# Antibody recognition of a bacterial carrier domain-containing protein

The target was a bacterial carrier domain-containing protein: MSELRDKVRNFIIENFLFGSDNGLKDETSFLDEGVIDSTGVLELVSFIEETFGIAVEDEELIPENLDSIKNIVGYLERKI

The starting antibody Fv, with heavy (HC) and light (LC) chains each numbered sequentially: VH: QITLKESGPTLVKPTQTLTLTCTVSGFSVAGYIVHWIRQPPGKALEWLGVISKLSHTRYNAAFMSRLTITKDNSKNQVVLTMNNMDPVDTATYYCARQDTVIMQIDYWGQGTLVTVSS VL: DIQMTQSPSSLSASVGDRVTITCKASQDIDDDLAWYQQKPGKAPKLLIYDASNIFTGVPDRFSGSGYGTDFTFTISSLQPEDIATYFCQQIFNTALTFGQGTKLEIK

Predicted structure:
Amino acid sequence: MSELRDKVRNFIIENFLFGSDNGLKDETSFLDEGVIDSTGVLELVSFIEETFGIAVEDEELIPENLDSIKNIVGYLERKI
Amino acid sequence: QITLKESGPTLVKPTQTLTLTCTVSGFSVAGYIVHWIRQPPGKALEWLGVISKLSHTRYNAAFMSRLTITKDNSKNQVVLTMNNMDPVDTATYYCARQDTVIMQIDYWGQGTLVTVSS
Amino acid sequence: DIQMTQSPSSLSASVGDRVTITCKASQDIDDDLAWYQQKPGKAPKLLIYDASNIFTGVPDRFSGSGYGTDFTFTISSLQPEDIATYFCQQIFNTALTFGQGTKLEIK
């Protein structure tokens, strides 16, 4: 969904990249590139829950779901 | 009407700490990214640092040991602190808002001239 | 840092003239380039964002183009109220950098 992707991408750019895209791609690993740290993961989860009206369970806090725009969009598509 | 206004001392002695306050109106600092930028006389604009909506900060590497940017959402204010001022730091200092839809700086304050001299 | 080289540094033109200012980035910045107008003693004003998009409320005589490293700002028909300094700025990365500015005067 382009709307889901755009919301996720904008959140990352606004809050962790200071409004600059810095070459951010959908597959860019947040952990490997240092885009988000452990505190930032909590902020990301809060954004997801508030924006999309879902609950992120503790066992879902894994890189396969959260470590890139692509992973987050795929996770959201499975949960919505 | 969106405005930003820089306030603080206009004359600072070498080695002193500069504190500038950016007071905004027409929007909440909680919803926007705010930059501090300066312009030395006769020179190009020079980016100092930025504070995100969630209060994460990034600083220009040339100044990062001397800079602190903080904000107070309840007062709608962003504060720049710059330690150990030197005459080469004489400049007009601006705060500027970055819009989160177009991802560009869309509104600037009028700036305040800070002179550093004995 | 990404260096922004702007030219010319000053420009004098007549009302009704087409005015062109250029900005060159030291590396590819996609279209992450903005143009600003600043009048003496006044706040800078955003005119163009993403290299070619005209900001809300800006007259359509102002335009921009470019992608990558070479960018152009144009005033299609110069008006008396356009006397100002114009500068470019990249936002491709967080360490923002600016052109030196072009002082525009009317003959």

All structures and binding outcomes described here were computed predictions, with no experimental measurement behind them.

## 1. HC L54H

Variant HC L54H behaved in the model as a binder equivalent to the template, the best design so far and at this point the starting Fv. The leucine, in CDR-H2, had rested against target N15 and E43. Histidine kept N15 and exchanged E43 for target F11. Hydrogen bonds formed elsewhere, including one from HC S52 to target N15, while LC I91 lost its backbone bond to target S20. Gains and losses may have cancelled.

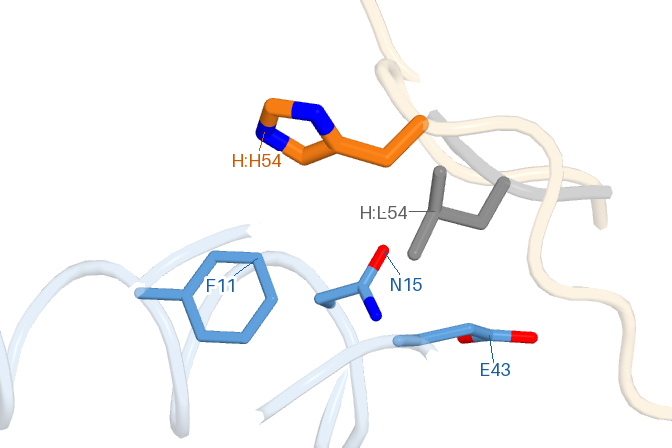
HC L54H beside target F11, N15 and E43, with the old side chain gray, the new one orange and target residues blue. Only one of the repeated predictions is pictured each time, with dashes for its possible hydrogen bonds; the text goes by what most predictions agree on, which may be fewer bonds.

## 2. LC D30E

LC D30E appeared inconsequential for predicted binding. The CDR-L1 aspartate had lain near target D21, another negative charge, whereas the longer glutamate found no lasting partner. Any relief of repulsion may have been offset by other shifts, such as HC H56 parting from target F18.

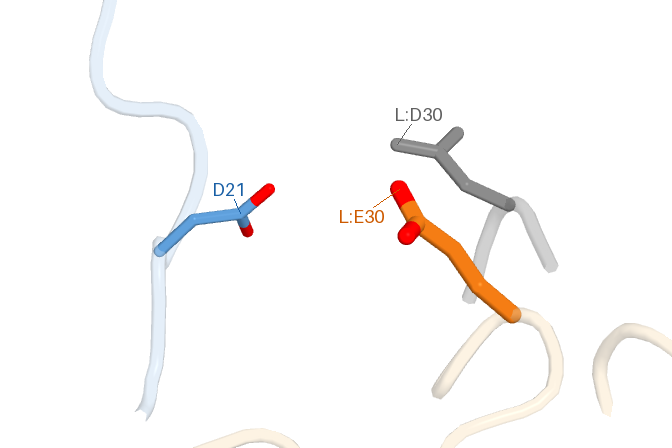
LC D30E with target D21.

## 3. HC L54F

For HC L54F, modelled binding to the target was steady. Like histidine, phenylalanine lay against target F11 and N15 in place of N15 and E43. This position seemed to accept either an aliphatic side chain or a ring, with no net reward for reaching F11.

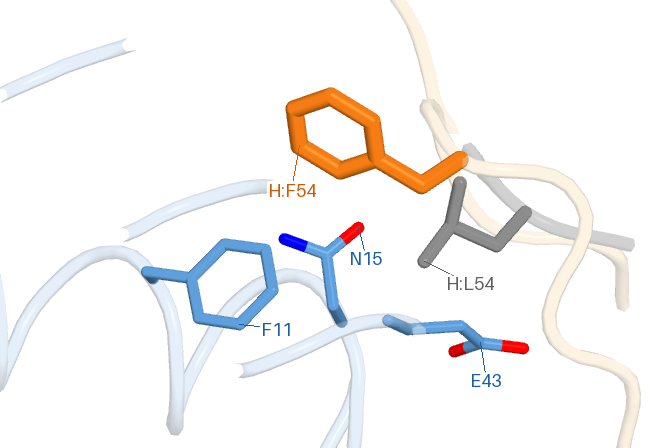
HC L54F with target F11, N15 and E43.

## 4. HC V50A/HC H56V

With HC V50A/HC H56V, affinity for the target was expected to hold steady. Both original CDR-H2 residues had touched target F18, and the smaller HC A50 still did. HC V56 gave up that contact and the histidine's hydrogen bond to target E43, leaning instead on target F16. New bonds to the target backbone from HC R58 and HC Q98 may have compensated, although the separate effects of the replacements remained unknown.

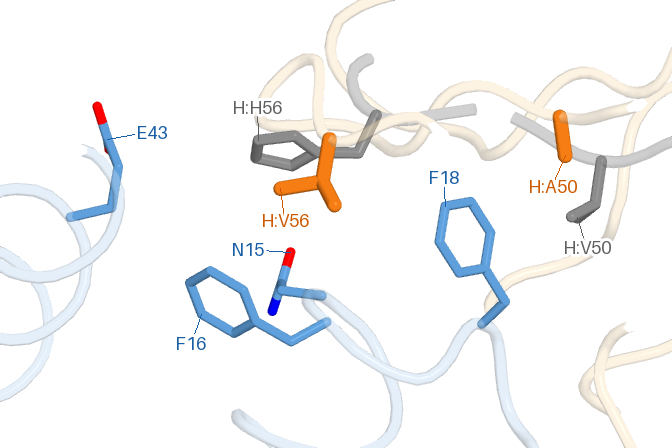
HC V50A/HC H56V with target N15, F16, F18 and E43.

## 5. HC R58A

By the model's reckoning, the HC R58A variant was a far stronger binder than the template. Arginine and alanine both touched target F18 from this CDR-H2 position. The new contacts arose in CDR-L3, where LC F92 settled against target D21 and formed a backbone-to-backbone hydrogen bond with it. Arginine is long and costly to bury, so trimming it beside a hydrophobic ring plausibly let the target loop seat more closely. This candidate became the template.

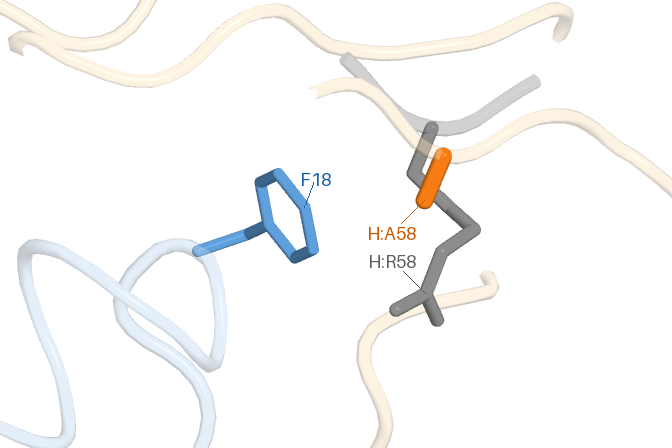
HC R58A with target F18.

## 6. LC T94V

The model suggested that LC T94V hindered recognition of the target. In the template, this CDR-L3 threonine touched target F18 and hydrogen-bonded to target N22 and the backbone of target L17. Valine retained only the F18 contact, and LC F92 lost its backbone bond to target D21. Valine has nearly the shape of threonine, with a methyl in place of the hydroxyl, so the comparison pointed to the hydroxyl as the valuable feature.

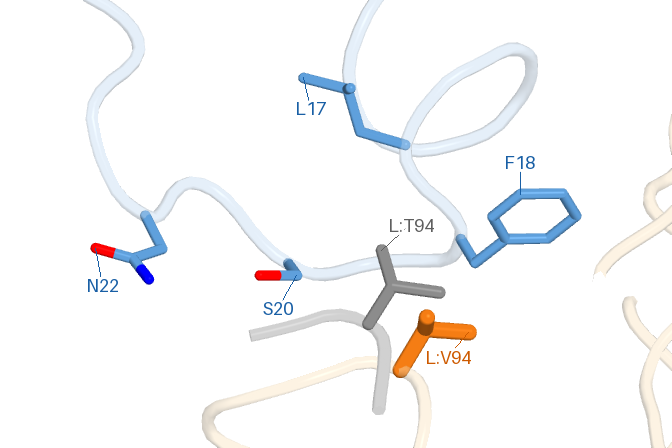
LC T94V with target L17, F18, S20 and N22.

## 7. LC T94L

Variant LC T94L behaved as a severely compromised binder in the prediction. Leucine likewise kept target F18 and forfeited the threonine's hydrogen bonds. This time LC F92 lost its backbone bonds to both target D21 and N22, although LC N93 gained a bond to N22. Extra bulk probably compounded the missing hydroxyl by disturbing the pairing of the loops.

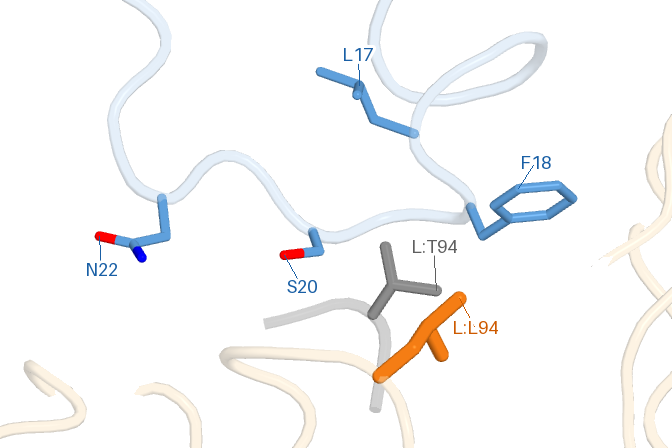
LC T94L with target L17, F18, S20 and N22.

## 8. HC L54G/LC D32G

HC L54G/LC D32G appeared strongly detrimental to predicted binding. HC L54 had lain against target N15 and E43, and LC D32, in CDR-L1, near the like charge of target D21. The candidate could not be placed reliably on the target, so its contacts offered no explanation. Glycine removes side-chain surface and loosens a backbone, which may have outweighed any relief of repulsion, but neither replacement could be blamed alone.

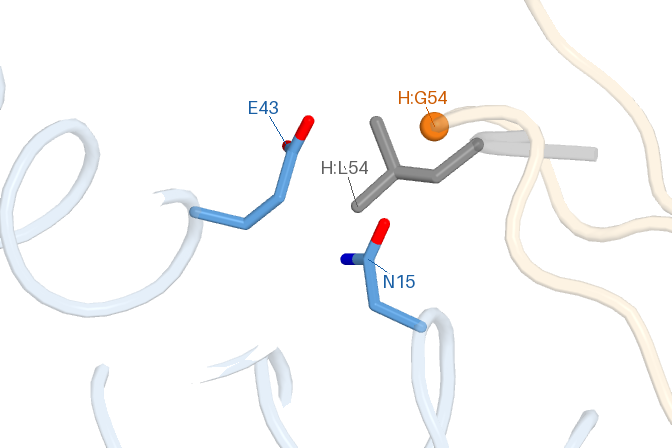
HC L54G with target N15 and E43.

## 9. LC I91L

For LC I91L, computed binding was unchanged. This CDR-L3 residue bonded to target S20 through its backbone both before and after the replacement. Exchanging one hydrophobic isomer for another apparently mattered little to a main-chain contact.

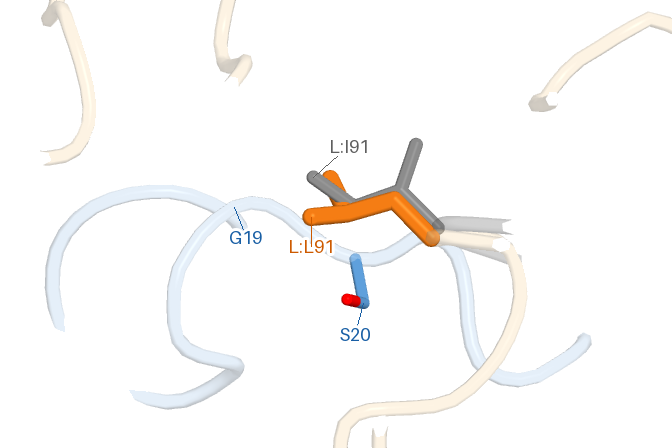
LC I91L with target G19 and S20.

## 10. HC I33L

When the binder carried HC I33L, its affinity was predicted to fall. The CDR-H1 isoleucine had spanned target E14 and F18, whereas leucine reached only F18. Here the side chain itself met the target, so moving its branch point probably spoiled the fit. The E14 contact alone was an incomplete explanation, since candidates 1 and 4 had lost it without a net penalty.

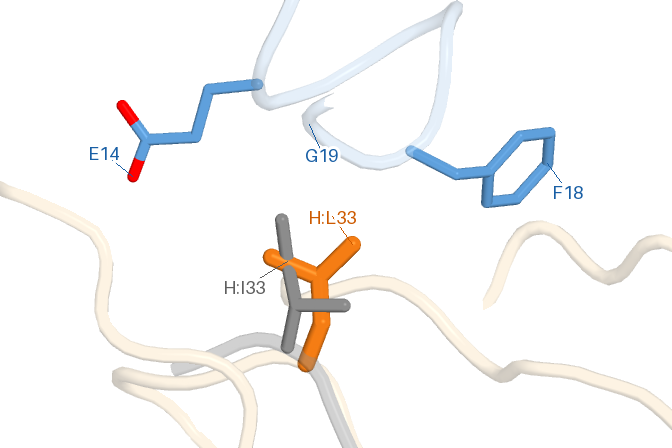
HC I33L with target E14, F18 and G19.

## 11. LC F92H/LC T94D

By the model's reckoning, LC F92H/LC T94D made a far weaker binder than the template. LC F92 had paired with the backbone of target D21 and N22, while LC T94 had engaged target L17, F18 and N22. No trustworthy bound arrangement emerged for the candidate. Aspartate may have been unwelcome beside the F18 ring and a loop already bearing acidic D21, but its effect could not be separated from that of the histidine.

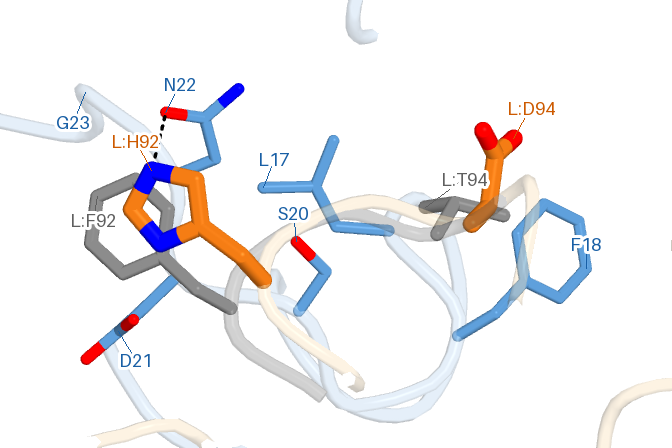
LC F92H/LC T94D with target L17, F18, S20, D21, N22 and G23.

## 12. HC V50L

The model suggested that HC V50L greatly hindered recognition. Leucine touched target F18 as valine had, but HC I33 and HC S52 lost that ring, and HC H56 lost target F16. New backbone bonds from HC T100 and HC V101 to target N10 did not make up the difference. Since alanine had been tolerated here in candidate 4, the likely fault was size, with leucine crowding F18 away from its other partners.

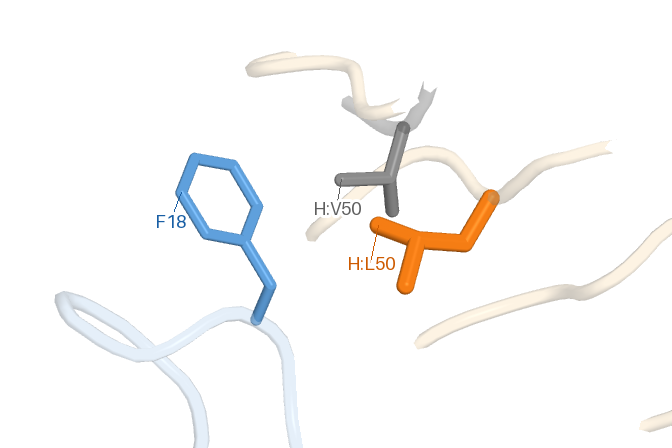
HC V50L with target F18.

## 13. LC I91N

Variant LC I91N behaved as an improved binder in the model. Asparagine preserved the backbone bond to target S20, and the only added contact was distant, with HC K53 resting against target E14. The contacts thus did not readily explain the gain. As leucine had made no difference, a polar side chain may simply have suited the polar surroundings of S20 better. This candidate, which retained HC R58A, became the template.

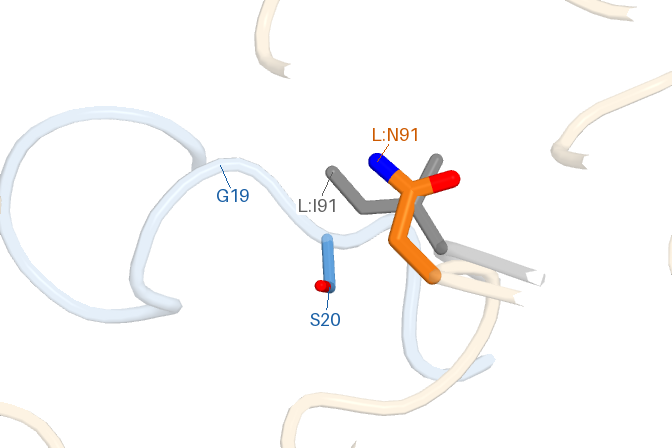
LC I91N with target G19 and S20.

## 14. HC T57V/LC N93G

HC T57V/LC N93G appeared highly detrimental to modelled binding. HC position 57, in CDR-H2, only grazed target F18 with either side chain. In CDR-L3, glycine lost the asparagine's backbone bond to target S20 and merely brushed S20 and N22, while LC F92 let go of target D21. These losses suggested that glycine had slackened the loop, although a contribution from HC T57V could not be excluded.

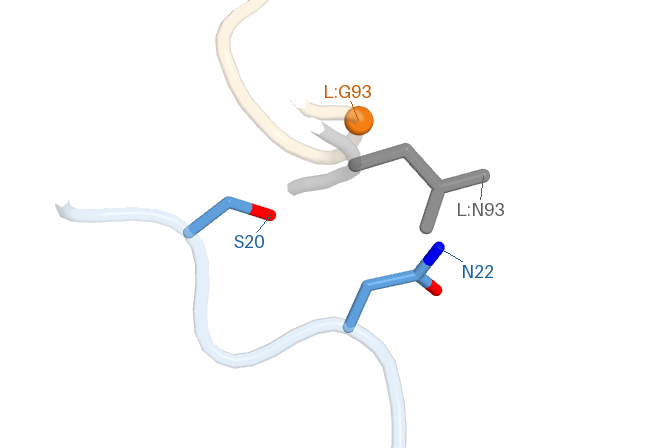
LC N93G with target S20 and N22.

## 15. HC Q98L/LC N93Q

For HC Q98L/LC N93Q, predicted binding to the target was higher. In CDR-H3, leucine surrendered the glutamine's hydrogen bond to the backbone of target F18 and only skimmed F18 and G19. LC Q93 maintained the backbone bond to target S20, and LC D32 came near the like charge of target D21. These contacts did not account for the improvement, and neither replacement could be credited alone. Both were carried forward.

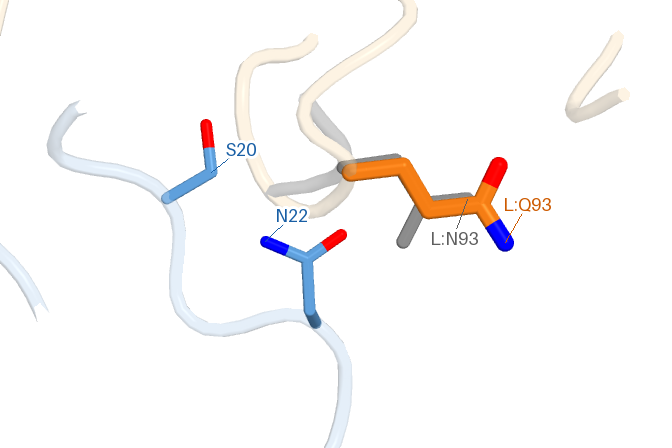
LC N93Q with target S20 and N22.

## The resulting design

The best design carried HC R58A/HC Q98L/LC I91N/LC N93Q. It was predicted to bind far better than the starting Fv, through an interface modelled with moderate confidence.

Its sequence was: VH: QITLKESGPTLVKPTQTLTLTCTVSGFSVAGYIVHWIRQPPGKALEWLGVISKLSHTAYNAAFMSRLTITKDNSKNQVVLTMNNMDPVDTATYYCARLDTVIMQIDYWGQGTLVTVSS VL: DIQMTQSPSSLSASVGDRVTITCKASQDIDDDLAWYQQKPGKAPKLLIYDASNIFTGVPDRFSGSGYGTDFTFTISSLQPEDIATYFCQQNFQTALTFGQGTKLEIK

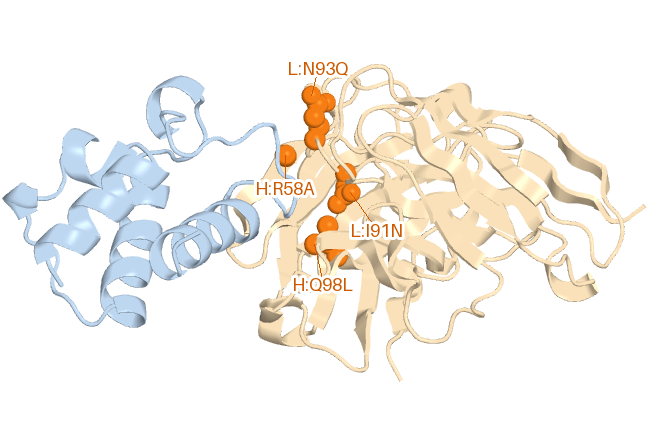
The final complex, with the target pale blue, the binder pale orange and side chains that differ from the start as orange spheres.

## What the target asked of a binder

The predictions favored a close but uncrowded pocket for target F18, lined by HC I33, V50, S52, H56 and A58 together with LC T94. Alanine was much preferred to arginine at HC 58, isoleucine to leucine at HC 33, and valine to the larger leucine at HC 50.

They also favored CDR-L3 hydrogen bonds along the target loop from L17 to N22. LC 94 called for threonine, apparently for its compact shape and hydroxyl. LC 91 to 93 bonded through their backbones and fared best as asparagine, phenylalanine and glutamine, the last tested only alongside HC Q98L.

On the target's helices, the best design retained a salt bridge from positively charged HC K53 to target E14, with HC T100 and M103 lying against the same residue. HC 54 accepted leucine, histidine or phenylalanine. The acidic LC D30 and D32 were tolerated near target D21.

The features to avoid, on these predictions, were crowding around target F18, loss of the LC T94 hydroxyl and, judging only from paired replacements, new glycines in the contacting loops.